User: The target is the tape measure protein of an unclassified Caudoviricetes phage, possibly just one domain of it.

Target sequence: MKVVKVVINVASTLFDLSDKALEKYSKLSGIPEYYLDARRISRHCPHLVRIVEEMGVEADTEDTALVIEEVKGDRYHILSTKEGVEYVITPEIVENIKWVRAI

Starting nanobody sequence: QVQLVETGGGLVQPGGSLKLSCAASGSISSILIVGWYRQAPGKQRELVATMLEDGSTNSEDSVKGRFTISRDNAKNTVYLQMNSLKPEDTAVYYCNARFPGRRQQNYWGQGTQVTVSS

Predicted structure:
């Protein structure tokens, strides 16, 4: 795939999903909400991407600002500042990273 | 909103040095990634060197050991020190800066010409 959609949080807090977004993810994925940890969900997961695209700001917690980053290629890594602002990097930018492969 | 202006290009002999500057206009609190790119005639633009917000850097193999990216936060300026210049380094050099936010995050300068020729 030429372009991959990746969900990141650009606010100064840890990545998280609203209760409504987690409930929707639970229904789409079949994983009971009790077992879900938003920070362990794959950031290119089609269910997650769909939820953020459809719900917009309703997918945010009080503190987050979720956005979709489009990545060219099939590998990415998410970094965050000390404050928690996330950004996406790709192999041409940094060497020796454990890249996430988007399949 | 944000404008980037490259300066410091010019004509230099092989083996010479140049220091490029990329000054950001306006008030910008932090840069997530800053990079220098170059485009030679008839070629695609290619990444030369990057610096992440934590200060770590990376550079393309052909310039490793010769080019050094740095920044001066007080002046809101990024530099590319280019040493041991070769004719194949001839290109227009562009700076790119990525900033946090939901709106446009990537900004490009208009470029500065570097020509390495005897």
């Amino acid at each position: 795939m030429k372009v991959v959609k990746v969900v990141i949080n650009v606010a100064s807090t840890l990545f998280d999903l609203s209760d409504k977004a987690l409930e929707k993810y639970s229904k789409l994925s079949g994983i009971p909400e009790y077992y879900l940890d938003a920070r362990r969900i794959s950031r290119h997961c089609p269910h997650l991407v769909r939820i953020v695209e459809e719900m917009g700001v309703e997918a945010d917690t009080e503190d987050t600002a979720l956005v979709i980053e489009e990545v060219k290629g099939d590998r990415y890594h998410i970094l965050s500042t000390k404050e928690g602002v996330e950004y996406v990097i790709t192999p041409e930018i940094v060497e020796n990273i454990k890249w996430v492969r988007a399949i | 909103q944000v404008q980037l202006v490259e300066t410091g290009g010019g004509l230099v002999q092989p083996g010479g040095s140049l220091k490029l500057s990329c000054a950001a206009s306006g008030s910008i609190s932090s840069i997530l990634i800053v990079g220098w790119y170059r485009q030679a005639p008839g070629k695609q633009r290619e990444l030369v060197a990057t610096m992440l917000e934590d200060g770590s850097t990376n550079s393309e193999d052909s310039v490793k050991g010769r080019f050094t990216i740095s920044r001066d936060n007080a002046k809101n300026t990024v530099y590319l020190q280019m040493n041991s210049l070769k004719p194949e380094d001839t290109a227009v050099y562009y700076c790119n800066a990525r900033f946090p936010g939901r709106r446009q995050q990537n900004y490009w300068g208009q470029g500065t010409q570097v020509t390495v020729s005897s």

Expert: Every structure and binding effect here is a computer prediction, not a measurement.

User: Numbering sequentially along each chain, the first swap in the binder is S56R. What does it do?

Expert: S56 has no steady contact with the target. With arginine, predicted binding is stronger, and this design becomes the reference, the best so far and the base for further swaps. R56 rests against target V94, while binder E53 and N58 gain hydrogen bonds to target Y87 and the E92 backbone, respectively. The longer side chain probably reaches a surface that serine cannot.

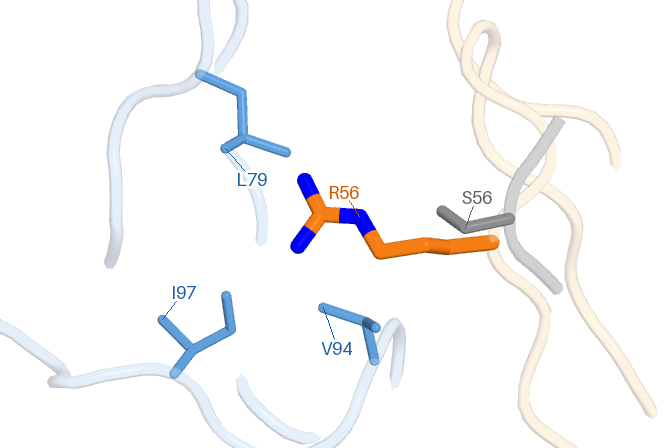
S56R is shown with the old side chain gray, the new one orange, and target L79, V94 and I97 blue. Here and below, any dashes link polar atoms that lie close in one sampled model; the discussion ignores those that don't recur across predictions.

User: What about I33Y, in CDR1?

Expert: I33 lies against target Y87 and I93. The swap comes out far behind in the prediction. Y33 touches Y87 and I89 instead. Binder R98 gains a salt bridge to target E69, but binder E53, R98 and Q104 each lose a hydrogen bond, suggesting that the ring shifts the surrounding fit.

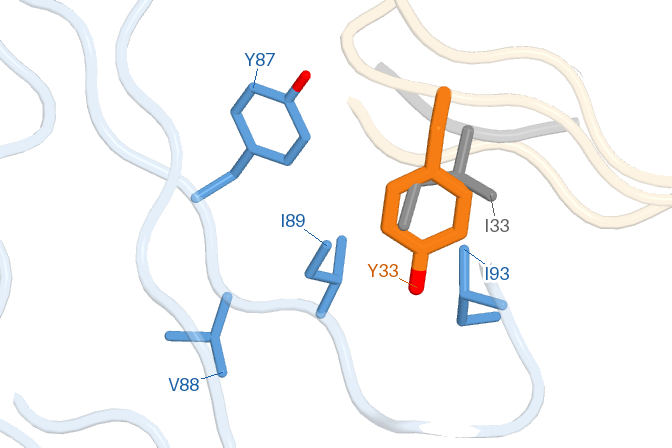
I33Y is shown beside target Y87, V88, I89 and I93.

User: And I33V+N58F?

Expert: I33 meets target Y87 and I93, while N58, in CDR2, touches I93, V94 and E95 and hydrogen-bonds to the E92 backbone. Predicted binding is much weaker. No reliable pose emerges, so neither swap can be singled out.

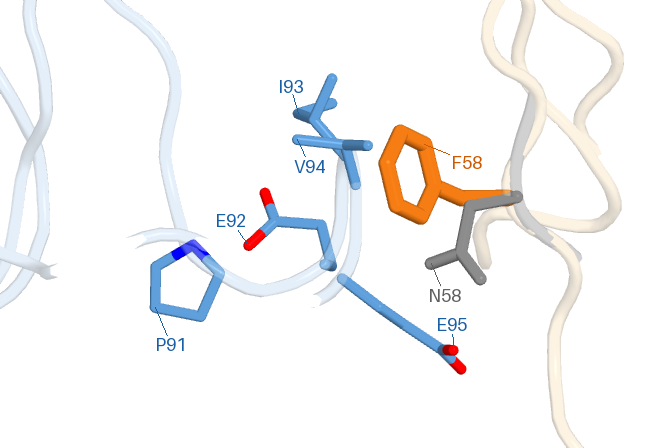
N58F is overlaid on the reference pose near target E92, I93, V94 and E95.

User: How does R102E, in CDR3, fare?

Expert: R102 only grazes the target around V10, A65 and V67. Reversing its charge is predicted to diminish binding sharply, and the binder's placement becomes uncertain. R102 forms a salt bridge with target D60 in the starting design, but its light contacts in the reference do not explain the loss.

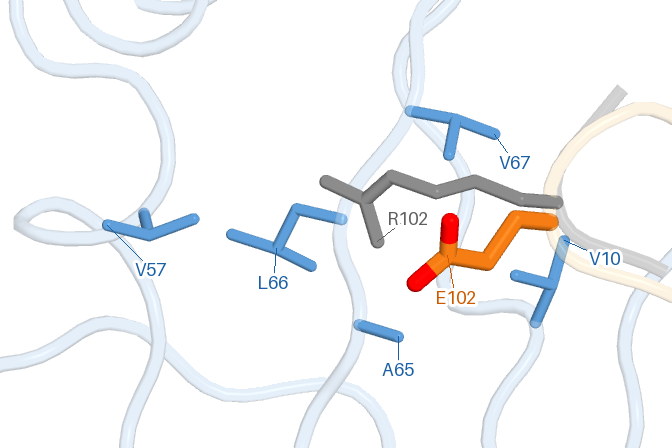
R102E is shown with target V10, V57, A65, L66 and V67.

User: What happens with L32I?

Expert: L32, in CDR1, leans on target Y87. Isoleucine comes out far behind in the prediction, with no dependable pose. The two side chains are similarly greasy and equal in size, so shape may be what matters.

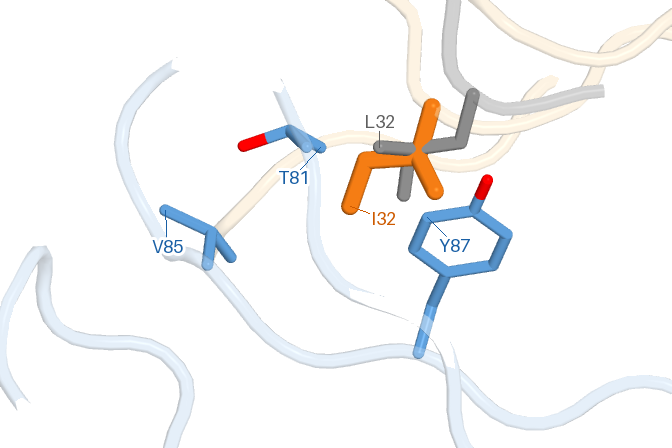
L32I is shown near target T81, V85 and Y87.

User: The next step is E53D+R102K.

Expert: E53, in CDR2, touches target T81 and Y87 and hydrogen-bonds to the latter, while R102 skims the patch around V67. Predicted binding is far weaker, and the pose is unresolved. Both charges are preserved, so reach or geometry may be responsible, at either position.

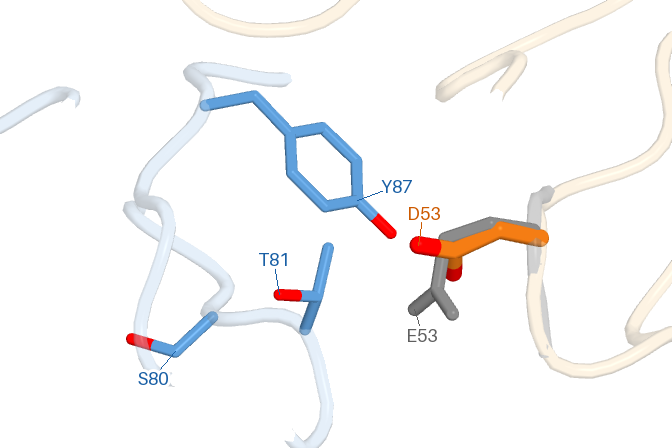
E53D is overlaid on the reference pose beside target S80, T81 and Y87.

User: What does I33Y+N58F give?

Expert: I33 still contacts target Y87 and I93, and N58 the stretch from E92 to E95. The pair is predicted to boost binding and joins S56R in the reference. Y33 spans target Y87, I89 and I93, and F58 covers V94 and I97. Binder Y37 gains a hydrogen bond to the target E92 backbone and R98 a salt bridge to E69, though binder K64 loses its bridge to E95.

The rings plausibly fit this hydrophobic surface as a pair. Y33 alone is a large setback, as is F58 alongside V33, so the value of each seems to depend on its partner.

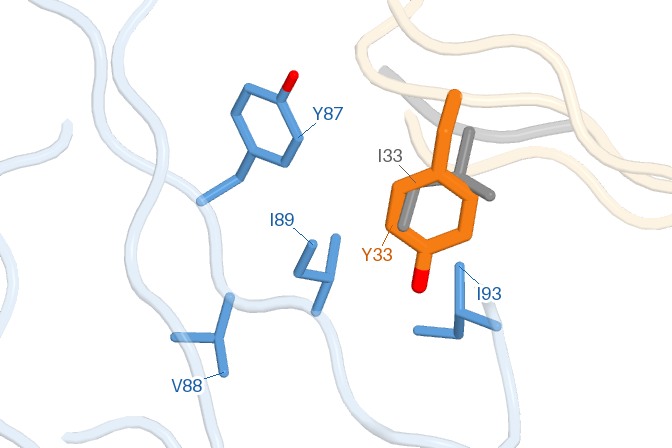
I33Y is shown among target Y87, V88, I89 and I93.

User: What about L32F on that design?

Expert: L32 still sits against target Y87. With phenylalanine, predicted binding is much weaker. There is no trustworthy pose to inspect, but the ring may be too bulky.

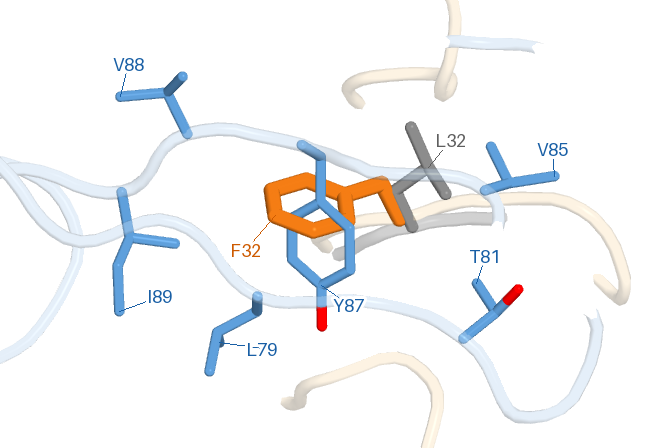
L32F is overlaid on the reference pose near target T81, V85, Y87 and I89.

User: And L32H?

Expert: This alters the same contact with target Y87. It comes out far behind in the prediction, without a settled pose. Since a polar ring, a nonpolar ring and leucine's own isomer all lose, the site appears to favor leucine's particular shape.

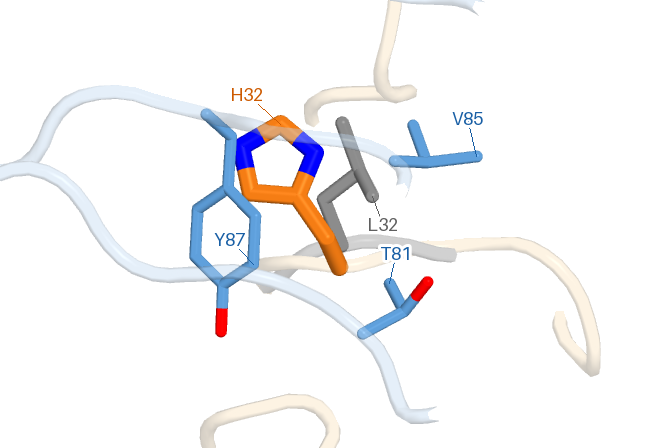
L32H is overlaid on the reference pose beside target T81, V85 and Y87.

User: What does Y33F do?

Expert: Y33 contacts target Y87, I89 and I93. Removing its hydroxyl is predicted to diminish binding greatly. F33 keeps those neighbors, while binder Q104 loses contact with target V10. No hydrogen bond from the hydroxyl to the target is seen, so the size of the drop is unexplained.

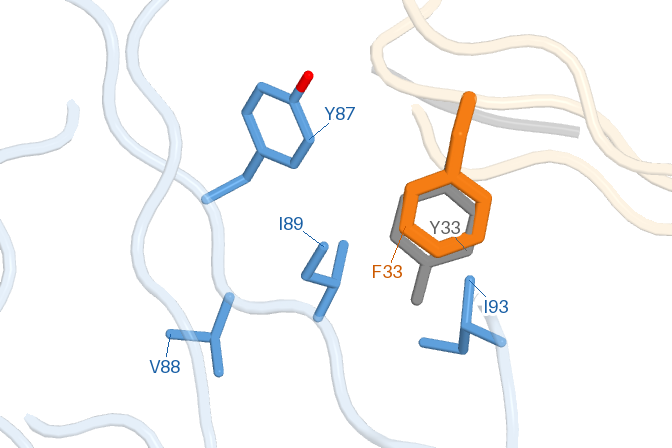
Y33F is shown with target Y87, V88, I89 and I93.

User: How about L52Y+Q104Y?

Expert: L52, in CDR2, brushes target L79, Y87, I89 and V94. Q104, in CDR3, touches target V10 and hydrogen-bonds to the E86 backbone. Predicted binding is far weaker, with no reliable placement. Crowding or loss of that bond could contribute, but the swaps cannot be separated.

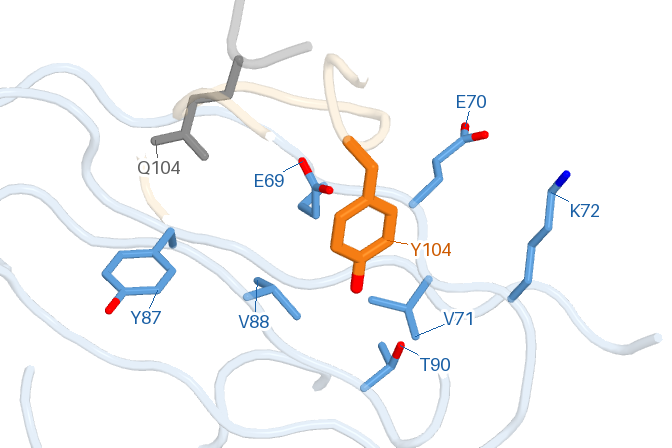
Q104Y is overlaid on the reference pose near target E69, Y87, V88 and T90.

User: The next step is S59T+R102E.

Expert: S59, in CDR2, grazes target E95, and R102 now rests on target V67. This pair comes out ahead in the prediction and is carried into the reference. T59 has no steady target contact, and E102 only skims V10 and V67, so the contacts do not explain the gain. The contrast with R102E alone could reflect T59, the intervening Y33 and F58, or both.

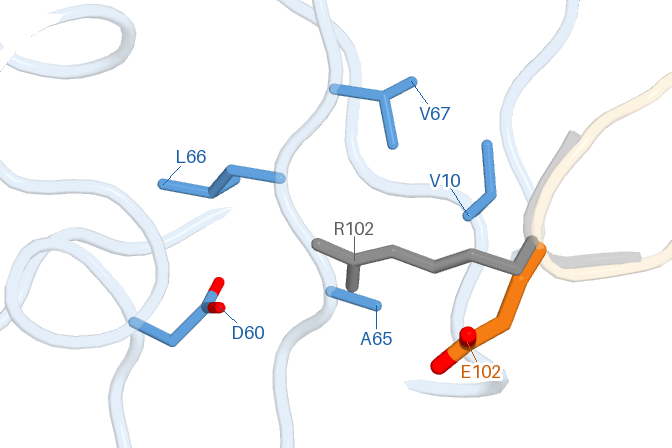
R102E is shown near target V10, D60, A65 and V67.

User: What happens with Y33D+F58R?

Expert: Y33 lies across target Y87, I89 and I93, and F58 against V94. Predicted binding is much weaker, and no convincing pose forms. Charged groups probably suit this hydrophobic surface poorly, because burying them means giving up water.

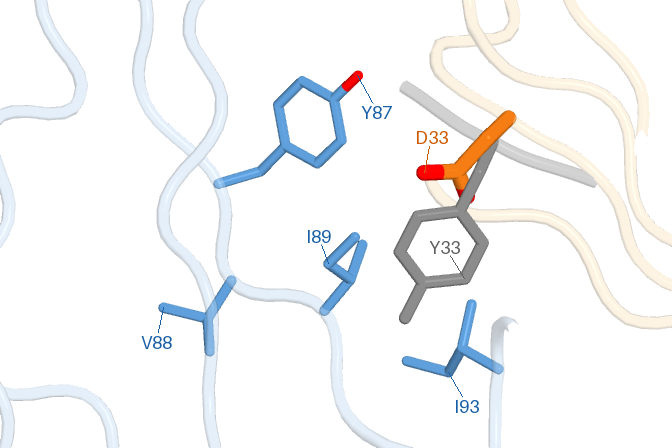
Y33D is overlaid on the reference pose among target Y87, V88, I89 and I93.

User: And L52G+Q104W?

Expert: L52 lightly touches the patch around target I89, while Q104 meets V10 and the E86 backbone. The variant falls far behind in the prediction, its pose uncertain. Glycine may loosen CDR2, or tryptophan may fail to replace glutamine's hydrogen bond.

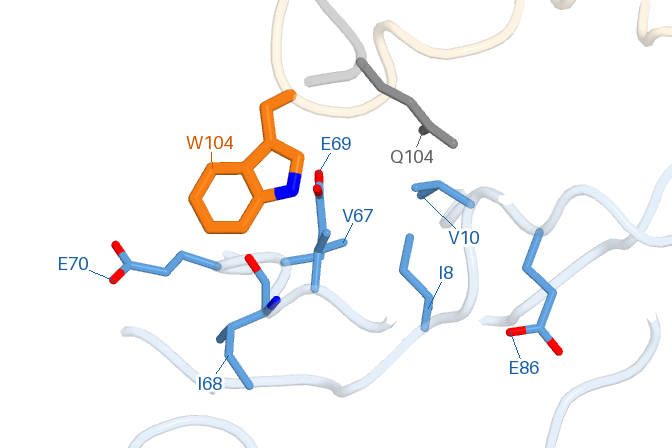
Q104W is overlaid on the reference pose near target I8, V10, V67, E69 and E86.

User: What does E53V+R56Y give?

Expert: E53 contacts target T81 and hydrogen-bonds to Y87, while R56 by now only brushes L79. Together the swaps are predicted to diminish binding sharply, leaving no dependable pose. Valine's side chain cannot make that bond, a possible cause, though Y56 may also contribute.

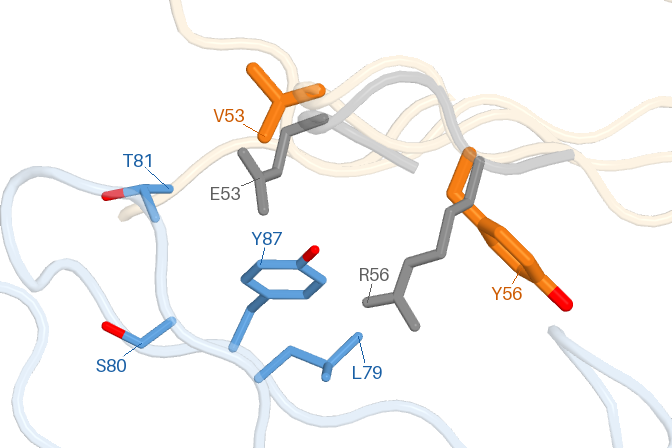
E53V+R56Y is overlaid on the reference pose beside target L79, S80, T81 and Y87.

User: How does Y33S fare?

Expert: Y33 bridges target Y87, I89 and I93. With serine, predicted binding is far weaker and the placement is unclear. A hydroxyl on such a short side chain presumably cannot stand in for the whole tyrosine.

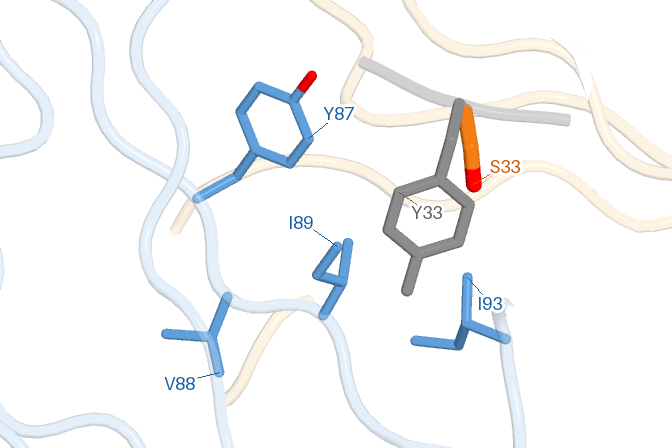
Y33S is overlaid on the reference pose with target Y87, V88, I89 and I93.

User: What about T50V?

Expert: T50, in CDR2, hydrogen-bonds to the backbone of target I93. Valine comes out far behind in the prediction. V50 touches I93 and V94 but lacks that bond, and binder Y37 loses its bond to the target E92 backbone. Valine is nearly threonine's shape, which points to the hydroxyl as the important feature.

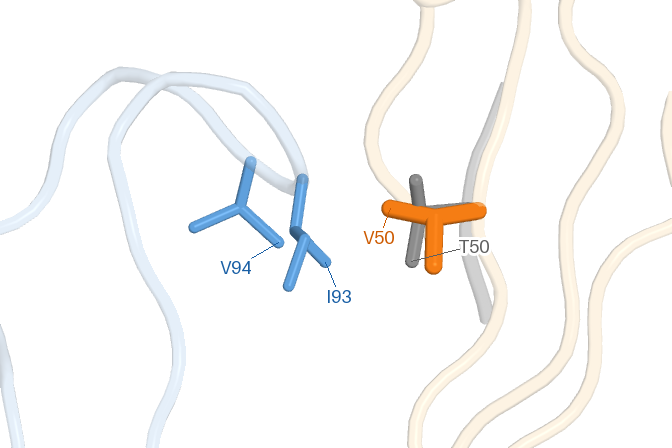
T50V is shown beside target I93 and V94.

User: Which design is best overall?

Expert: It carries I33Y+S56R+N58F+S59T+R102E, and its predicted binding is much stronger than that of the starting nanobody, with a confidently modelled interface.

Final sequence: QVQLVETGGGLVQPGGSLKLSCAASGSISSILYVGWYRQAPGKQRELVATMLEDGRTFTEDSVKGRFTISRDNAKNTVYLQMNSLKPEDTAVYYCNARFPGERQQNYWGQGTQVTVSS

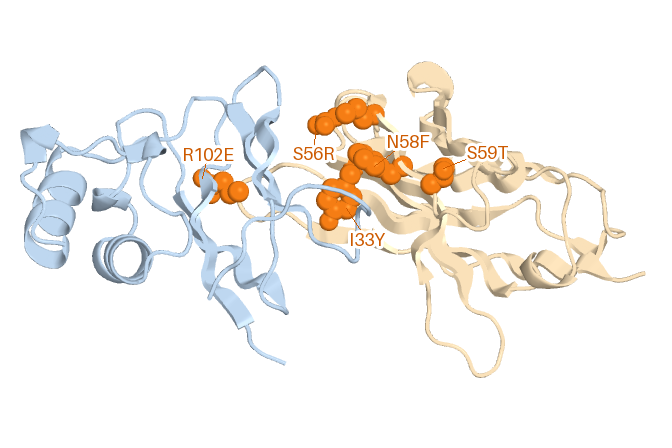
The whole final complex is shown with the target pale blue, the binder pale orange, and side chains that differ from the start as orange spheres.

User: What does this target want from a binder?

Expert: The predictions favor closely fitted hydrophobic cover over target Y87, I89, I93 and V94. On the binder, that means leucine at 32 and tyrosine at 33 paired with phenylalanine at 58, with framework L47 alongside.

They also favor polar anchors around that patch: binder T50 to the target I93 backbone, Y37 to the E92 backbone, E53 to Y87, Q104 to the E86 backbone, and R98 to E69. Of these, only T50 is tested by a single swap. Arginine is preferred to serine at binder position 56, while the charge favored at 102 depends on the rest of the design.

The predictions argue against reshaping binder L32, trimming Y33, putting charges at 33 and 58 together, or removing the T50 hydroxyl. Large rings at 104 and shorter side chains at 53 also look unfavorable, though they appear only in paired swaps.